The binder covers a mixed surface on the DUF1805 domain-containing protein from Anaeramoeba flamelloides: an N-terminal loop, a hydrophobic patch beside it, and a rim of glutamates on the neighbouring helices and loop.

Target sequence: MSIKKYVYEKIDLKLPLLIIKAKNGLLGCGYLNIETFNKTGESCAIVSGVSTHESMFEALVKFVSKAAQEKGVEKGMTGLEALELMNL

Starting minibinder, 92 residues: GLSFEERVRALTDFFESPASGGMMRIIAALMASILRRERARGRDVTFESVANRVAPMVRNLLDEPFSLDEVKAAVHIAVERHRAEIERLERQ

Modelled complex:
Amino acid sequence: MSIKKYVYEKIDLKLPLLIIKAKNGLLGCGYLNIETFNKTGESCAIVSGVSTHESMFEALVKFVSKAAQEKGVEKGMTGLEALELMNL
Amino acid sequence: GLSFEERVRALTDFFESPASGGMMRIIAALMASILRRERARGRDVTFESVANRVAPMVRNLLDEPFSLDEVKAAVHIAVERHRAEIERLERQ
Repeated sequence: MSIKKYVYEKIDLKLPLLIIKAKNGLLGCGYLNIETFNKTGESCAIVSGVSTHESMFEALVKFVSKAAQEKGVEKGMTGLEALELMNL
Repeated sequence: GLSFEERVRALTDFFESPASGGMMRIIAALMASILRRERARGRDVTFESVANRVAPMVRNLLDEPFSLDEVKAAVHIAVERHRAEIERLERQ
């Protein structure tokens, strides 16, 4: 029994660059700039202070792209709540 | 195979174990976040009603097929065990 469902990306830098991809958007770490996703029209939510993909699920969303807002994603949600909305 | 009760026990044990990668913390954070947000909007939600909303999200993370009823039962057990912690998180 393990945790699976999403596509996970990690690049090992001085702090890990972490991305979890949903069907129609992504949850990213503090390396990412939300304004980039506003320009591309992609759904993105950003959490900070995370070092593992597992911790991203419980972390609180700090930034939300316009497209993600339209899916109901809100600042202060858990990362998992944001991912579930972007999986719809 | 395993009975309903045995599968629920396996899930509750898994939630508490290091092998889950922090599933109990995820469940507690979900509970606290939803309770806080609903109550800030003036909605009258119960611990139990929010646990029912959390269960399908937890089910979606599992790599084995558990029924929604099994996951609901396990989540209810887990959140009751950690009620005080969840209430503290809600108030933060």

All structures and binding effects here are computed, not measured.

At the start, binder helix 2 lays I26 against target F57 and L30 against target T78, L80 and E81, while its R25, R37 and R41 form salt bridges with target E58, E81 and E74, respectively. Helix 3 contributes M57, N60 and L61. Binder F14, in helix 1, and D63, in the loop after helix 3, meet the target's N-terminus. Each variant is made from the best design so far, the incumbent, and compared with it.

Following I26H, predicted affinity for the target decreases relative to the starting design. The histidine in helix 2 still touches target F57 and adds a hydrogen bond to target E58, but binder L30 and M57 lose target L80, and binder S33 loses its hydrogen bond to target E81. The new polar contact apparently cannot pay for looser packing around the hydrophobic patch.

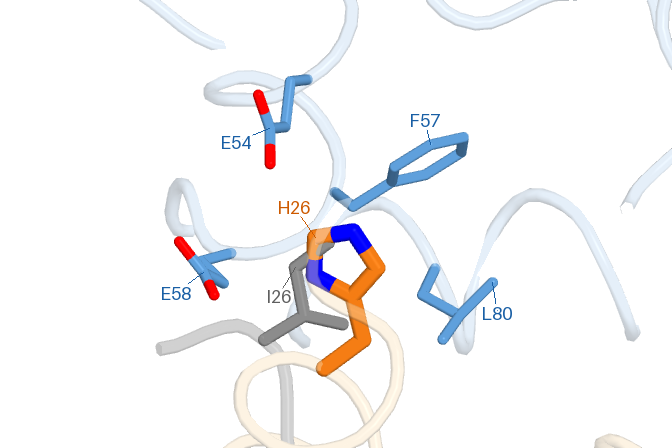
I26H near target E54, F57, E58 and L80, with the old side chain gray, the new one orange and target residues blue. Each close-up shows one of several predicted models, with close polar atoms joined by dashes; the discussion ignores those that don't recur across predictions.

Under L61V/D63S, interaction with the target is expected to be strongly disfavoured. In the incumbent, binder L61 rests against target I3, Y6, F57 and L80 and pairs its backbone with target K4, while binder D63 hydrogen-bonds to target S2. The variant cannot be placed reliably. Shorter side chains may fall short of these partners, though neither mutation can be blamed individually.

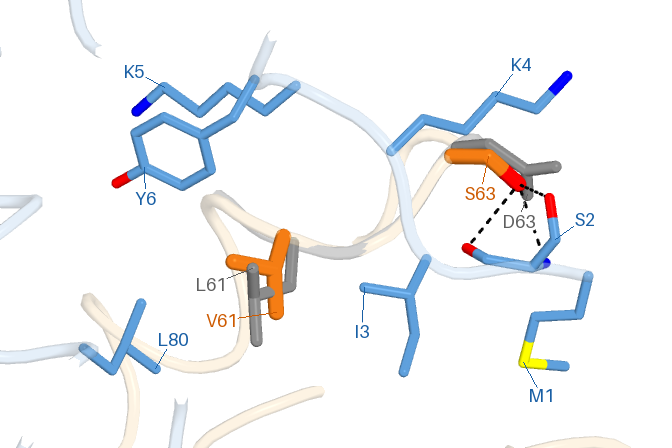
L61V/D63S beside target M1 through Y6 and L80.

For S17D/F47M, the modelled interface binds better, and both mutations are carried forward. Neither binder position 17, in a loop, nor 47, in helix 3, keeps a steady contact with the target before or after. The contacts do not explain the gain, and this variant does not separate the two mutations.

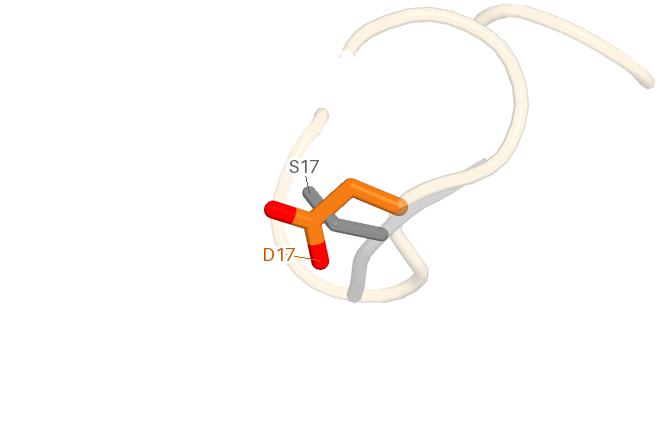
S17D, with no target residue near enough to draw.

Carrying R37L/L61Y, the binder is predicted to attach far less firmly, and no dependable bound arrangement emerges. Binder R37 had lain against target M77 and formed a salt bridge with target E81, which leucine cannot make. Tyrosine may also crowd the space that binder L61 fills among target I3, F57 and L80. Either change, or both, could be responsible.

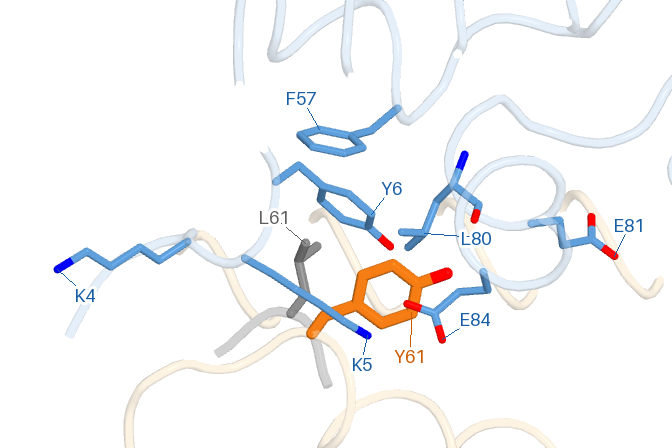
L61Y, laid onto the earlier design's pose, among target residues including Y6, F57 and L80.

Computed affinity decreases after F14I. The phenylalanine in helix 1 lies against target M1 and S2, whereas isoleucine finds no lasting partner. Binder L11, M23 and L30 also lose their contacts with target M1, I3 and E81, respectively. A broad aromatic ring probably supports the target's N-terminus better than a compact, branched side chain.

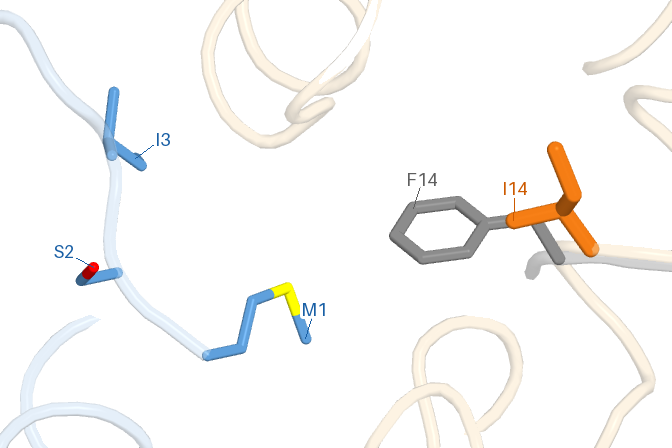
F14I next to target M1, S2 and I3.

Under R36I, interaction with the target is predicted to be favoured, and the mutation joins S17D/F47M in the incumbent. The arginine in helix 2 only grazes target L60, and the isoleucine makes no persistent contact. Removing a flexible, charged side chain with no target salt bridge may help at this edge, but the contacts offer no direct explanation.

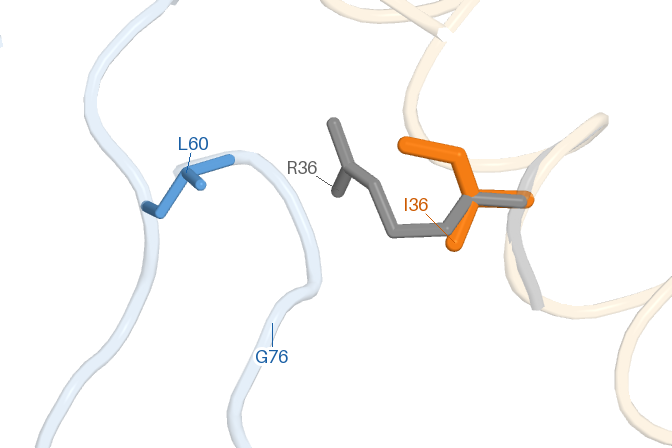
R36I with target L60 and G76.

For N60W, the interface is modelled to bind much worse. Binder N60, in helix 3, leans on target K5 and hydrogen-bonds to target E84. With tryptophan there, the binder's position becomes uncertain. The large indole plausibly fits poorly between charged neighbours that suit a small polar amide.

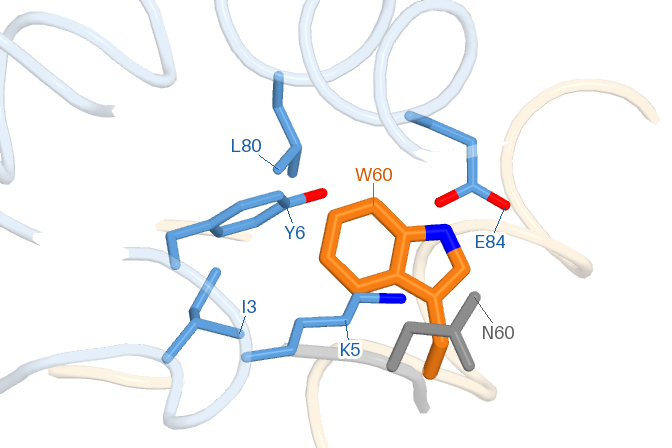
N60W among target I3, K5, Y6, L80 and E84.

Carrying D17S, which restores the starting residue, the binder is expected to attach far less firmly. Neither side chain at this loop position holds a contact with the target. Because binder M47 and I36 remain, the reversal isolates the aspartate and suggests it contributed to the earlier paired gain. An effect on loop shape or overall charge is possible, though the contacts show neither. D17 stays.

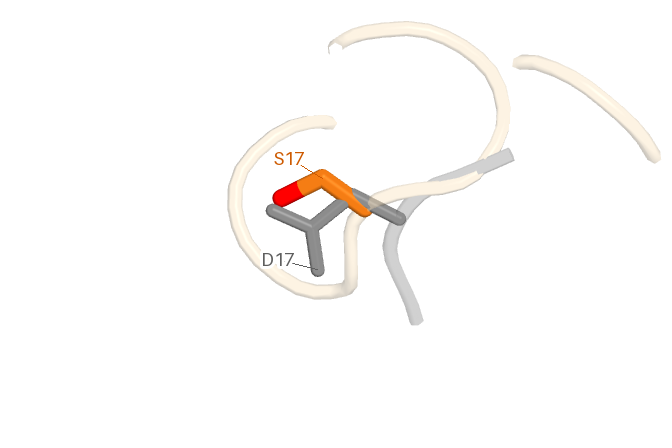
D17S, with no target residue within drawing range.

Following R41M/D63Q, predicted affinity falls sharply against the incumbent, and the complex has no trustworthy geometry. Methionine removes the charge behind the salt bridge from helix 2 to target E74. Glutamine lengthens and neutralises a loop residue that had fitted against target M1, S2 and K4 and hydrogen-bonded to S2. Their separate costs are unknown.

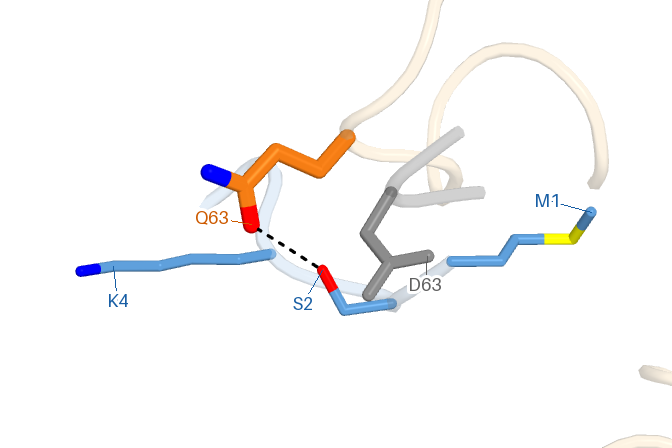
D63Q alongside target M1, S2 and K4.

Under M57L, the computed interaction is disfavoured. Methionine in helix 3 spans target E81 and E84, while leucine retains only E84. Both side chains are hydrophobic, so the difference probably lies in the reach and flexibility of the unbranched methionine.

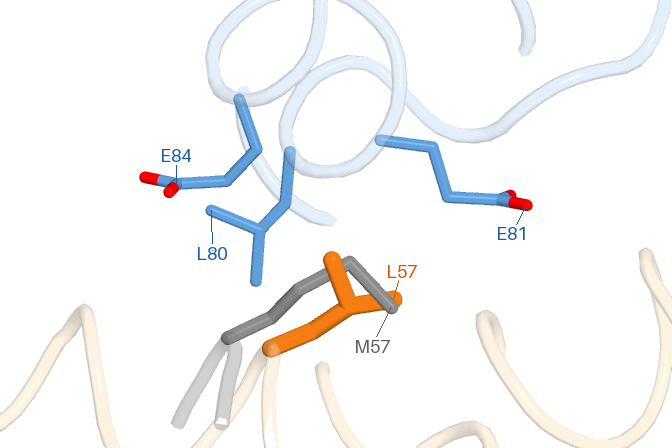
M57L facing target L80, E81 and E84.

For F14M, the interface is predicted to bind far worse. Methionine fails to keep the ring's contacts with target M1 and S2. Binder L11 and M23 come away from target M1 and I3, and the backbone hydrogen bond between binder L61 and target K4 disappears. A flexible hydrophobic chain seems no substitute for the ring, which may hold the target's N-terminal segment in place for other partners.

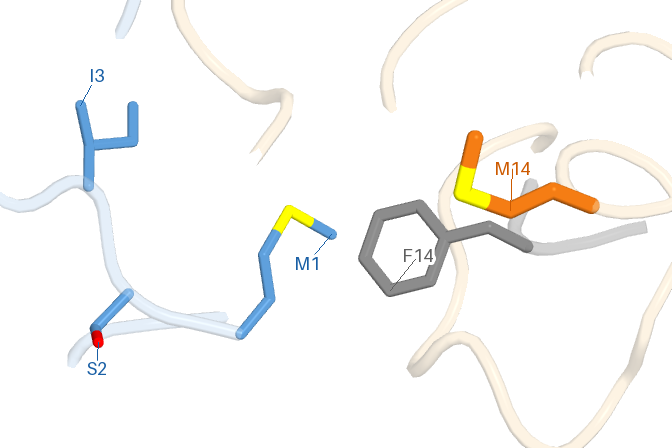
F14M beside target M1, S2 and I3.

Carrying L62F, the binder is modelled to attach less firmly. This loop leucine only brushes target M1, S2 and K4, and phenylalanine settles against M1. However, binder F14 loses target S2, and binder D63 loses both its contact with target M1 and its hydrogen bond to the backbone of target S2. The added ring appears to compete with its neighbours for the same short stretch of target.

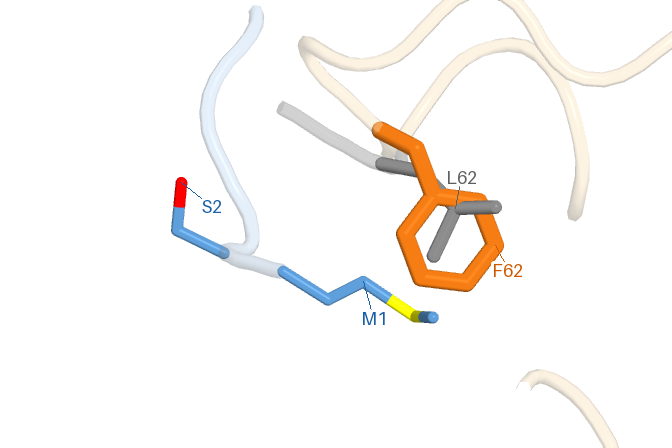
L62F near target M1 and S2.

After F14L, expected affinity is lower than the incumbent's. Leucine also gives up target M1 and S2, and binder L11 again loses target M1. The backbone hydrogen bonds from binder L61 to target K4 and from binder D63 to target S2 go as well. With isoleucine, methionine and leucine all falling short, the size and flat shape of phenylalanine seem to matter beyond hydrophobicity alone.

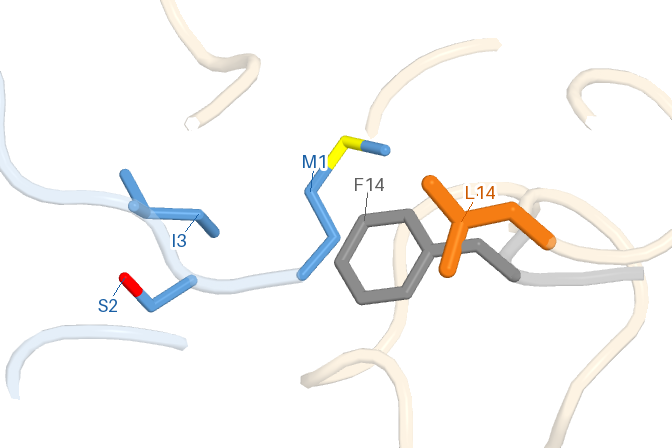
F14L with target M1, S2 and I3.

Under L30A, interaction with the target is predicted to be favoured, and this variant becomes the incumbent. The leucine in helix 2 had been resting on target E81, while alanine only skims target T78 and L80. Meanwhile, binder I26 and M57 both gain contact with target L80. Trimming the side chain probably lets helices 2 and 3 close more snugly around that hydrophobic residue.

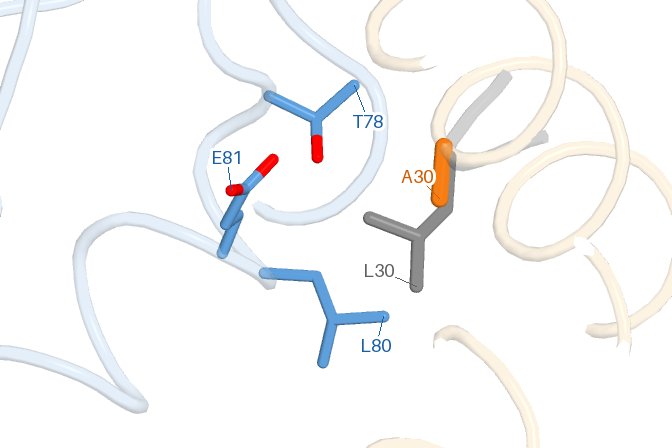
L30A opposite target T78, L80 and E81.

For A30Y, the computed interface binds much worse. Where alanine had sat lightly by target T78 and L80, tyrosine leaves the binder without a well-defined placement. This fits the idea that binder position 30 has little room, with alanine accommodated best, leucine less well and a large ring likely forcing the surfaces apart.

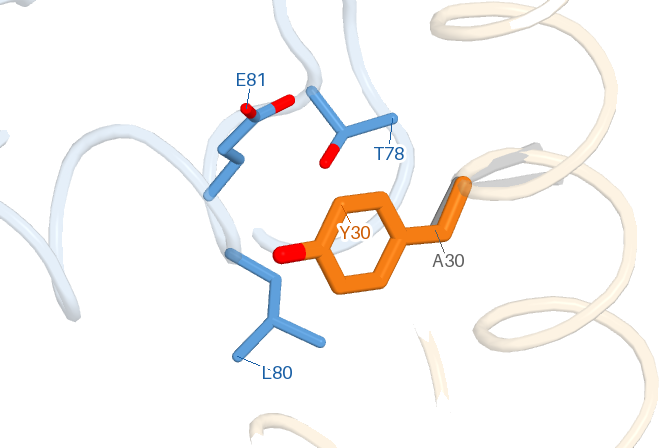
A30Y facing target T78, L80 and E81.

Carrying R25H, the binder is expected to attach far less firmly. Histidine in helix 2 still lies against target E58, but a hydrogen bond replaces the arginine's salt bridge. A hydrogen bond gained between binder S33 and target E81 does not make up for it. Histidine is shorter and mostly neutral, so the likely loss is a positive charge within reach of the glutamate.

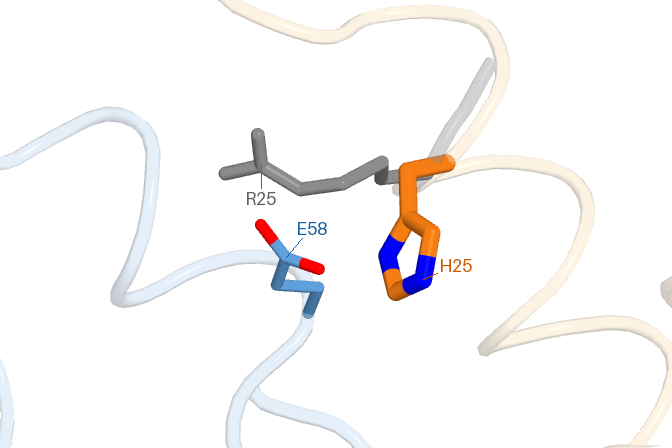
R25H beside target E58.

Following I26R/V75M, predicted affinity drops steeply, and no reliable bound structure is found. Binder I26 had covered target F57 and L80, whereas binder V75, in helix 4, had no stable contact with the target. Pushing a charge into the hydrophobic patch is the more obvious suspect, in keeping with I26H, but an effect of V75M on the binder's fold cannot be excluded.

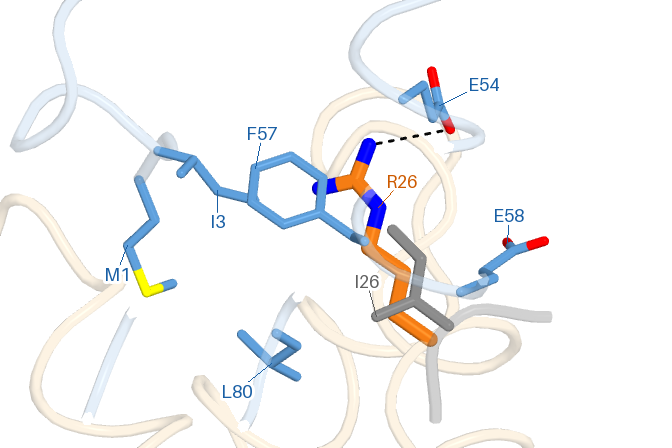
I26R among target M1, I3, E54, F57, E58 and L80.

The best design overall is S17D/L30A/R36I/F47M. It is predicted to bind far better than the starting design, and its interface is modelled with confidence.

Final sequence: GLSFEERVRALTDFFEDPASGGMMRIIAAAMASILIRERARGRDVTMESVANRVAPMVRNLLDEPFSLDEVKAAVHIAVERHRAEIERLERQ

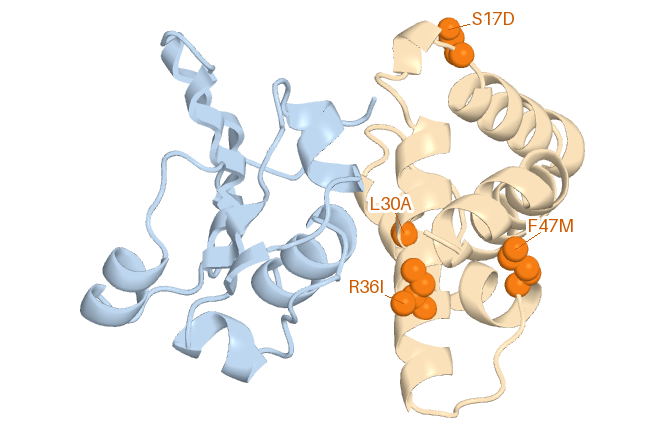
The final complex, with the target pale blue, the binder pale orange and the side chains changed by S17D/L30A/R36I/F47M as orange spheres.

The predictions favour a binder that covers target F57 and L80 with closely fitted nonpolar side chains: isoleucine at binder position 26, methionine at 57 and leucine at 61, with a small alanine at 30 apparently leaving them room. At the target's N-terminus they favour phenylalanine at binder position 14 over every aliphatic replacement tried. Around the rim they favour binder R25 against target E58 and the small, polar binder N60 by target K5 and E84. Binder R37 and R41, paired with target E81 and E74, and binder D63, beside target S2 and K4, also look worth keeping, although these, like L61, were changed only in pairs.

Away from the steady contacts, the predictions prefer aspartate at binder position 17 and isoleucine at 36, while M47 is retained without a test of its own. They argue against polar residues at binder position 26, added bulk at 30, 60 or 62, and trading the salt bridge at 25 for a hydrogen bond. On this target, a new contact tends not to pay when it costs the established ones around it.